Side-chain changes in a minibinder against an IclR family regulator

The target was a bacterial protein containing an IclR family transcriptional regulator domain. Its site comprised an exposed strand edge, flanked by largely hydrophobic helices and loops.

Target sequence: MSACLVGSVMPLLNSATGQACAAWVPEIQIVPLIDRELRGPGAGKAGLTDWLNCRARWQTVRHEGVARIAGTLVHGIDSVAVPVLDSQGKLAGAITALGLSSVFDSSLEGAPSRLLREAGRALSLRLGYHGQALTTGSAPAKRGRRAKAAPESA

Starting 69-residue binder: MRYRYKEIYKVDEENDEPNSLPFTPMFFDLSDPEDRKKAEEYIKENAEELKELWEYFEGQDVFLEINLR

The two are predicted to dock like this:
Amino acid sequence: MSACLVGSVMPLLNSATGQACAAWVPEIQIVPLIDRELRGPGAGKAGLTDWLNCRARWQTVRHEGVARIAGTLVHGIDSVAVPVLDSQGKLAGAITALGLSSVFDSSLEGAPSRLLREAGRALSLRLGYHGQALTTGSAPAKRGRRAKAAPESA
Amino acid sequence: MRYRYKEIYKVDEENDEPNSLPFTPMFFDLSDPEDRKKAEEYIKENAEELKELWEYFEGQDVFLEINLR
């Protein structure tokens, strides 16, 4: 049988693809999978040892728009993954690139991360997702007034 | 990258608890000329939004995984 792996059986913690996906899936849907991975072979290889670590990682992934693993799962391999979202903001896919750490810049500011985030967003827009803009507004100005100045007559 | 992906993804065919997300995965080893041609065709037909990403990685030893419904 071919050694090709089907993406339908991927670790949710020990892969960039899994992390990008898990960050946009309701926790209730993945509890047994995460519990199993936290206790199974390879537990902790991505630095994720308990539910608190996982939630912090998912929050970071949601904030940055990308999941990145730099050589900690497989020596010499870096990976970057981004989600693709549908019109309701739900997970509809993921795009991942893996390369050799020596030439693949997995940093948040690197070209792979930037291009993947752009591509993932463009695909999400095609699916109807547009990421509602933040509400406009600055902090309310505090009304502060001093007593009036004495009038002057010219 | 084809020989390294087994180290990243576990395959346990004796485990009857599939944990997959509902995607149709496409895998491309961009160090392989046949896979590069397949990736280019796929992107033109299904995911043109990946064009700049493809142009950046063309000719590099990169494994590209596309999971779309």
């Amino acid at each position: 049988m071919s050694a090709c792996l089907v993406g339908s059986v991927m670790p949710l913690l020990n892969s960039a693809t899994g992390q990008a996906c898990a960050a946009w899936v309701p926790e209730i849907q993945i509890v047994p999978l995460i519990d199993r991975e936290l206790r199974g072979p390879g537990a902790g290889k991505a630095g994720l040892t308990d539910w608190l670590n996982c939630r912090a990682r998912w929050q970071t992934v949601r904030h940055e728009g990308v999941a990145r693993i730099a050589g900690t799962l497989v020596h010499g391999i870096d990976s970057v993954a981004v989600p693709v979202l549908d019109s309701q903001g739900k997970l509809a896919g993921a795009i991942t690139a893996l390369g050799l750490s020596s030439v693949f810049d997995s940093s948040l500011e690197g070209a792979p991360s930037r291009l993947l985030r752009e591509a993932g967003r463009a695909l999400s827009l095609r699916l109807g997702y547009h990421g509602q803009a933040l509400t406009t507004g600055s902090a309310p100005a505090k009304r502060g007034r001093r007593a009036k100045a004495a009038p002057e007559s010219a | 990258m084809r020989y390294r992906y087994k180290e990243i993804y576990k395959v346990d065919e004796e485990n009857d608890e599939p944990n997959s997300l509902p995607f149709t995965p496409m895998f491309f080893d961009l160090s392989d000329p046949e896979d590069r041609k397949k990736a280019e065709e796929y992107i033109k037909e299904n995911a043109e939004e990946l064009k700049e990403l493809w142009e950046y990685f063309e000719g590099q030893d990169v494994f590209l995984e596309i999971n779309l419904r």

All structures and outcomes described here were predicted by computation, and none was checked by experiment. Initially, the binder's fourth strand paired through F63, E65 and N67 with the backbone of target L98, T96 and A94. Its third helix lay along target A111 to R126, and loop residues L21 and F23 met target C21. Each design was compared with its parent, the best design up to that point.

1. The binder mutations K10R, L53M and F57I were predicted to leave binding about unchanged, and were not kept. In the third helix, M53 retained leucine's contacts with target L115 and L116 and added P112, whereas I57 lost the ring's packing against target A97, F104 and P112. R10, in the first strand, only grazed the target. Gains and losses may have cancelled.

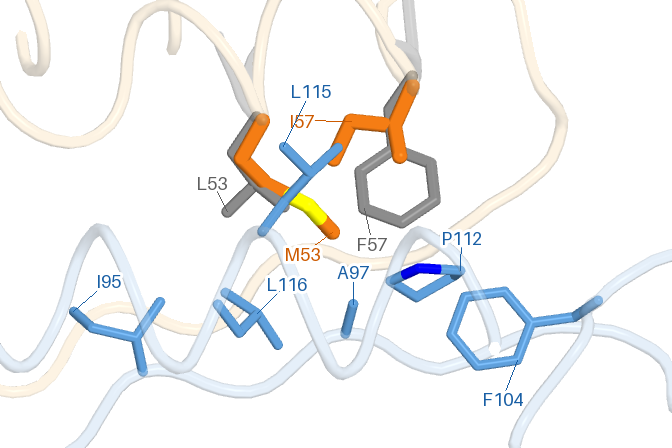
L53M and F57I near target A97, F104, P112 and L115, with old side chains gray, new ones orange and target residues blue. Each close-up shows one of several predicted models, with close polar atoms joined by dashes; the description keeps to bonds found in a majority of the models.

2. Y9F, E65A and N67V were expected to hurt. Loop residue Y9 and strand residue E65 had both hydrogen-bonded to target T17, which neither new side chain could do. The strand kept its backbone pairing, but the binder shifted, and F9 lay against target S15 and L98. Removing the polar partners of that threonine was a plausible cause.

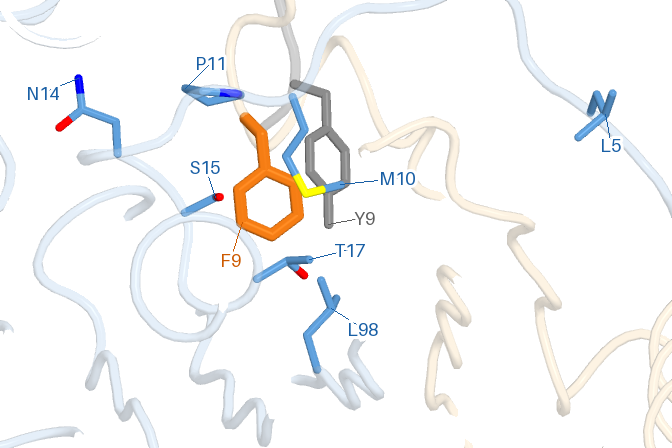
Y9F beside target M10, S15, T17 and L98.

3. Together, V11I, F63L and L68M were predicted to strengthen binding, and this design became the parent. In the fourth strand, L63 preserved both the backbone bond and the packing with target L98, while M68 stayed on target V84 but left L123. I11 made no lasting contact. Elsewhere, binder L21 and N67 gained packing with target L91 and A94, although no single mutation could be credited.

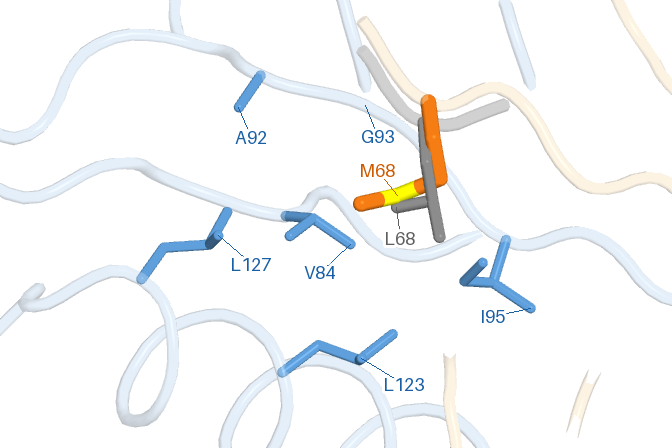
L68M among target V84, I95 and L123.

4. E17Y, A47N and M68N were predicted to weaken binding. In the second strand, Y17 rested on target L33 and R36 but gave up the salt bridge to that arginine. Polar N68 lost methionine's contact with target V84. These losses apparently outweighed a new hydrogen bond from loop residue N47 to target R126.

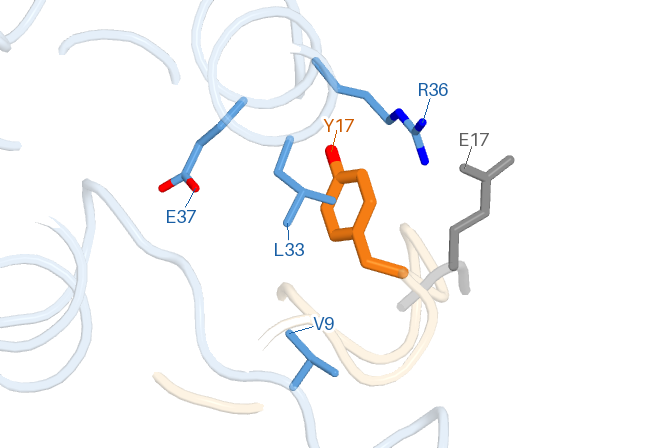
E17Y next to target L33 and R36.

5. With L21N, E49L and L63W, binding was predicted to weaken greatly. No reliable placement of the binder emerged, so only the old contacts offered clues. L21 had lain against hydrophobic target C21, V25 and L91, and helical E49 had formed a salt bridge with target R126. Neither replacement suited its role chemically, and tryptophan may have crowded the paired strand.

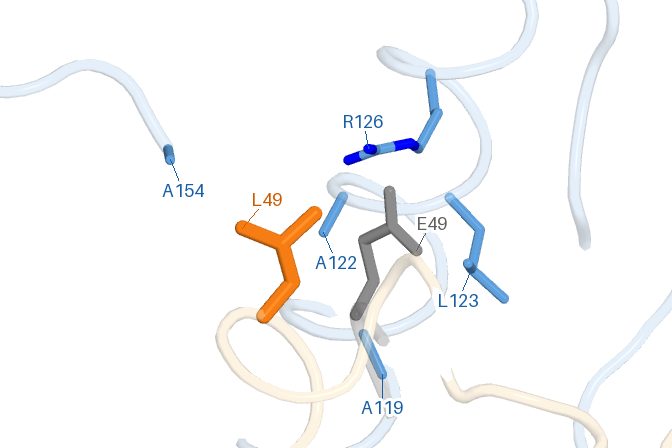
E49L alongside target A122, L123 and R126.

6. P25L, E49D and E65M were expected to hurt badly. Although still acidic, the shorter D49 lost the salt bridge to target R126 and packed only against A122, suggesting that reach mattered as well as charge. M65 kept its backbone bond but lost the hydrogen bond to target T17. L25, in the third strand, found no stable partner, and the binder moved.

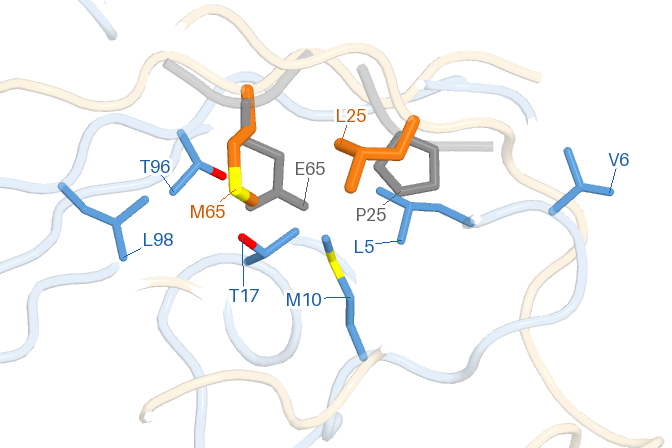
E65M and P25L with target V6, T17, T96 and L98.

7. The combination of L21H, L53Y and L64N was predicted to weaken binding sharply, and the complex could not be modelled with confidence. Histidine brought polarity to a hydrophobic loop contact, and tyrosine may have been too bulky where L53 had met target L115 and L116. L64 had scarcely touched the target, so its contacts explained little.

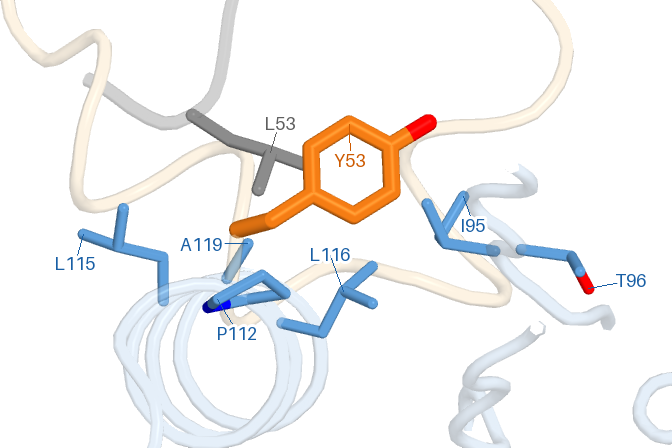
L53Y, overlaid on the parent's pose, near target I95, L115 and L116.

8. N19V, F23L and L53A were expected to help, and were carried forward in the new parent. V19, in the second strand, packed against target V9, which asparagine had only brushed. L23 largely withdrew from target L91, A92 and G93, and A53 from target L115 and L116, while binder L50 gained target A119. Smaller side chains may have let the binder settle better, but the contacts alone did not explain the gain.

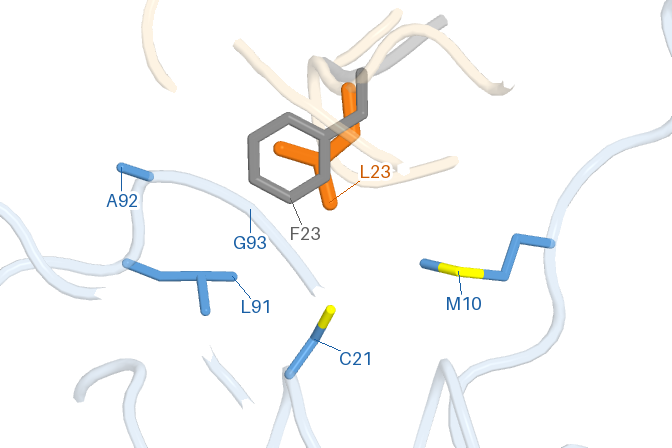
F23L facing target C21, L91, A92 and G93.

9. For D29N, L64K and R69Q, the prediction was much weaker binding, with no dependable pose. Terminal R69 had hydrogen-bonded to the backbone of target L91 and A92, and glutamine may have lacked its reach. Neither D29 nor L64 had much target contact, though a charge at position 64 could have disturbed the binder's own packing.

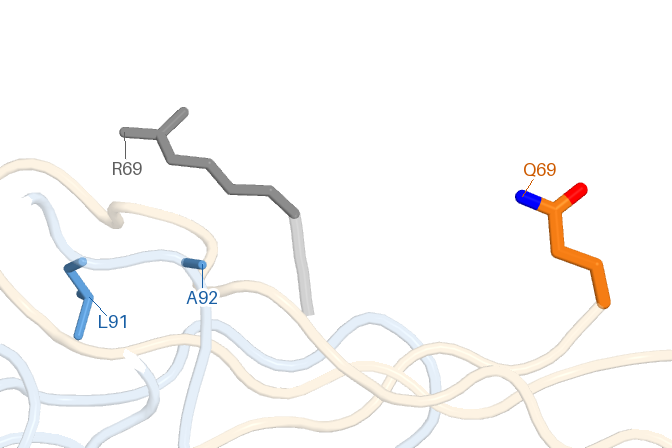
R69Q, superimposed on the parent's pose, beside target L91 and A92.

10. I8V, L21M and D61E were expected to hurt. The binder shifted, and M21 held target L12 but lost C21, perhaps because branched leucine fitted that patch better. In the first helix, position 8 exchanged target Q29 for L98, while loop position 61 stayed peripheral.

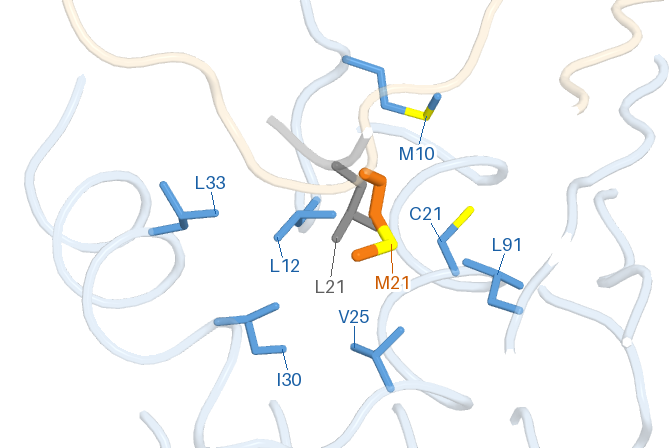
L21M among target L12, C21 and V25.

11. S20P, F57L and M68F were predicted to weaken binding substantially. L57 lost most of the ring's packing with target A97, F104 and P112, although a similar loss had been tolerated in design 1. F68 reached target I95 and L123, but the binder moved and its L21 left target L12 and C21. The rigid proline next to L21, or the bulk of F68, may have forced that displacement.

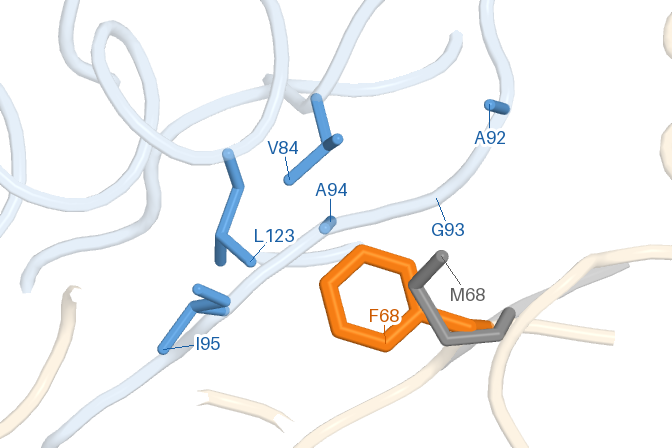
M68F near target V84, I95 and L123.

12. Introducing Y9I, P18Y and I66V was expected to hurt severely. In this parent, Y9 hydrogen-bonded to the backbone of target Q29 and lay against Q29, P32 and L33, while binder P18 engaged target P32 and R36. Both replacements made only glancing contacts in a shifted pose, suggesting a lost hold on this target helix. Position 66 remained marginal.

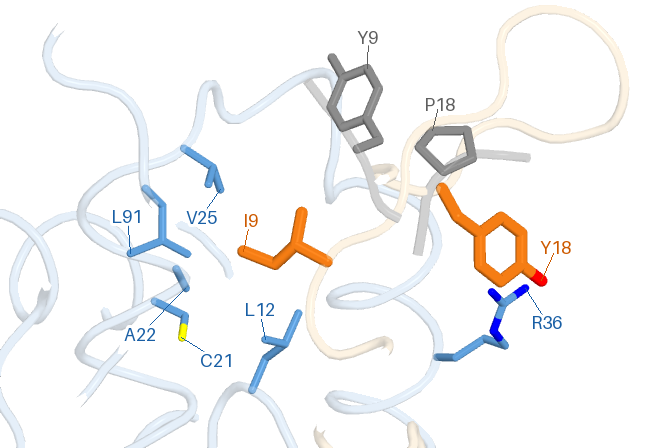
Y9I and P18Y near target L12, V25 and R36, with the parent laid onto the new pose.

13. L23F, A53M and Y56W were predicted to weaken binding. F23 regained target L91, A92 and G93 and also met C21, M53 contacted target I95, L115, L116 and A119, and helical W56 kept tyrosine's partners. More packing thus brought no benefit. The contacts gave no clear reason, beyond binder L21 losing target L12.

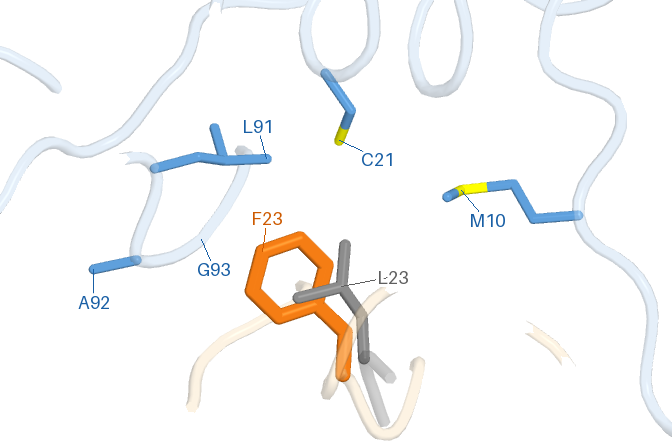
L23F beside target C21, L91, A92 and G93.

14. E17Y, V19I and L23F were together expected to hurt. I19 formed a backbone hydrogen bond with target S8, and F23 packed as in design 13. However, the binder shifted, Y17 lost the salt bridge to target R36, and L21 again left target L12, which may have cost more than the new contacts supplied.

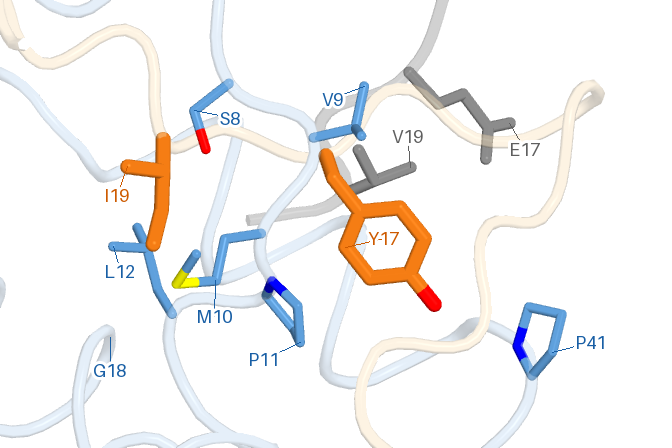
V19I and E17Y near target S8, M10 and L12, with the parent laid onto the new pose.

15. Binding was predicted to weaken drastically with F57Y, L64F and N67D, and no trustworthy pose was obtained. Tyrosine added a hydroxyl where F57 had met nonpolar target A97, F104 and P112, and aspartate put a charge where the strand paired with target A94. Either change, or the larger residue at position 64, could have been responsible.

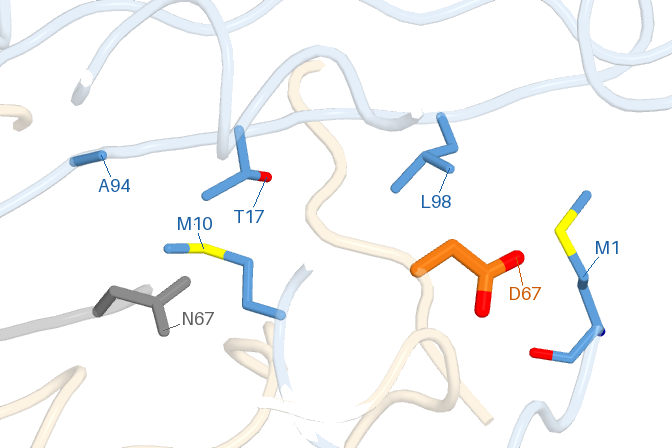
N67D, overlaid on the parent's pose, near target T17 and A94.

16. E17D, L23F and L63E were expected to hurt. D17 preserved the salt bridge to target R36, E63 kept leucine's contacts with target L98, and F23 met target C21 and G93. The cost may have arisen elsewhere: as the binder shifted, E65 lost packing with target T17 and R69 its hydrogen bond to target L91.

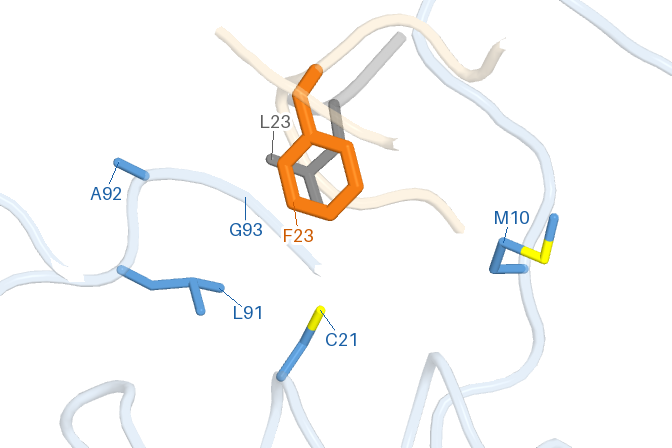
L23F with target M10, C21 and G93.

Design 8 was the best overall, combining V11I, F63L and L68M with N19V, F23L and L53A. It was predicted to bind more strongly than the starting binder, through a confidently modelled interface.

Final sequence: MRYRYKEIYKIDEENDEPVSLPLTPMFFDLSDPEDRKKAEEYIKENAEELKEAWEYFEGQDVLLEINMR

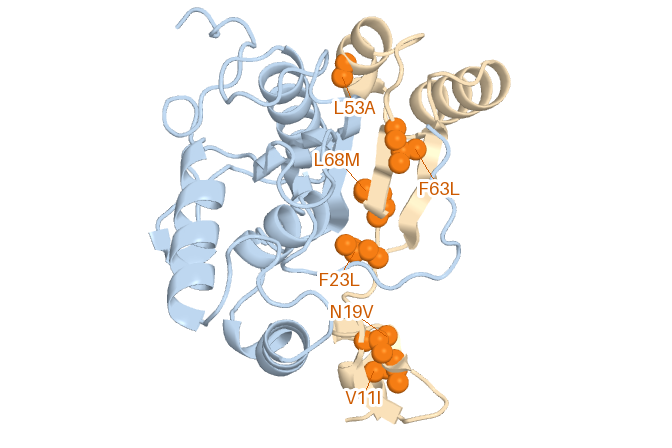
The final complex, with the target pale blue, the binder pale orange and the mutated side chains as orange spheres.

Because mutations always came in groups, preferences at single positions remained inferences. The predictions favored a binder strand paired with target A94, T96 and L98, carrying leucine at 63 and 64, methionine at 68, and E65 to hydrogen-bond with target T17. Around it, they favored hydrophobic V19 and L21 on target V9, L12 and C21, Y9 and P18 on the target helix around P32, and L50, Y56 and F57 on the nonpolar surface beside the strand. Glutamates at binder positions 17 and 49 complemented target R36 and R126. Designs fared worse when they replaced those glutamates, L21, L64 or E65, or restored phenylalanine at 23. Extra bulk at 23, 53 and 68 was best avoided, since the predictions favored modest side chains there even when larger ones touched more of the target.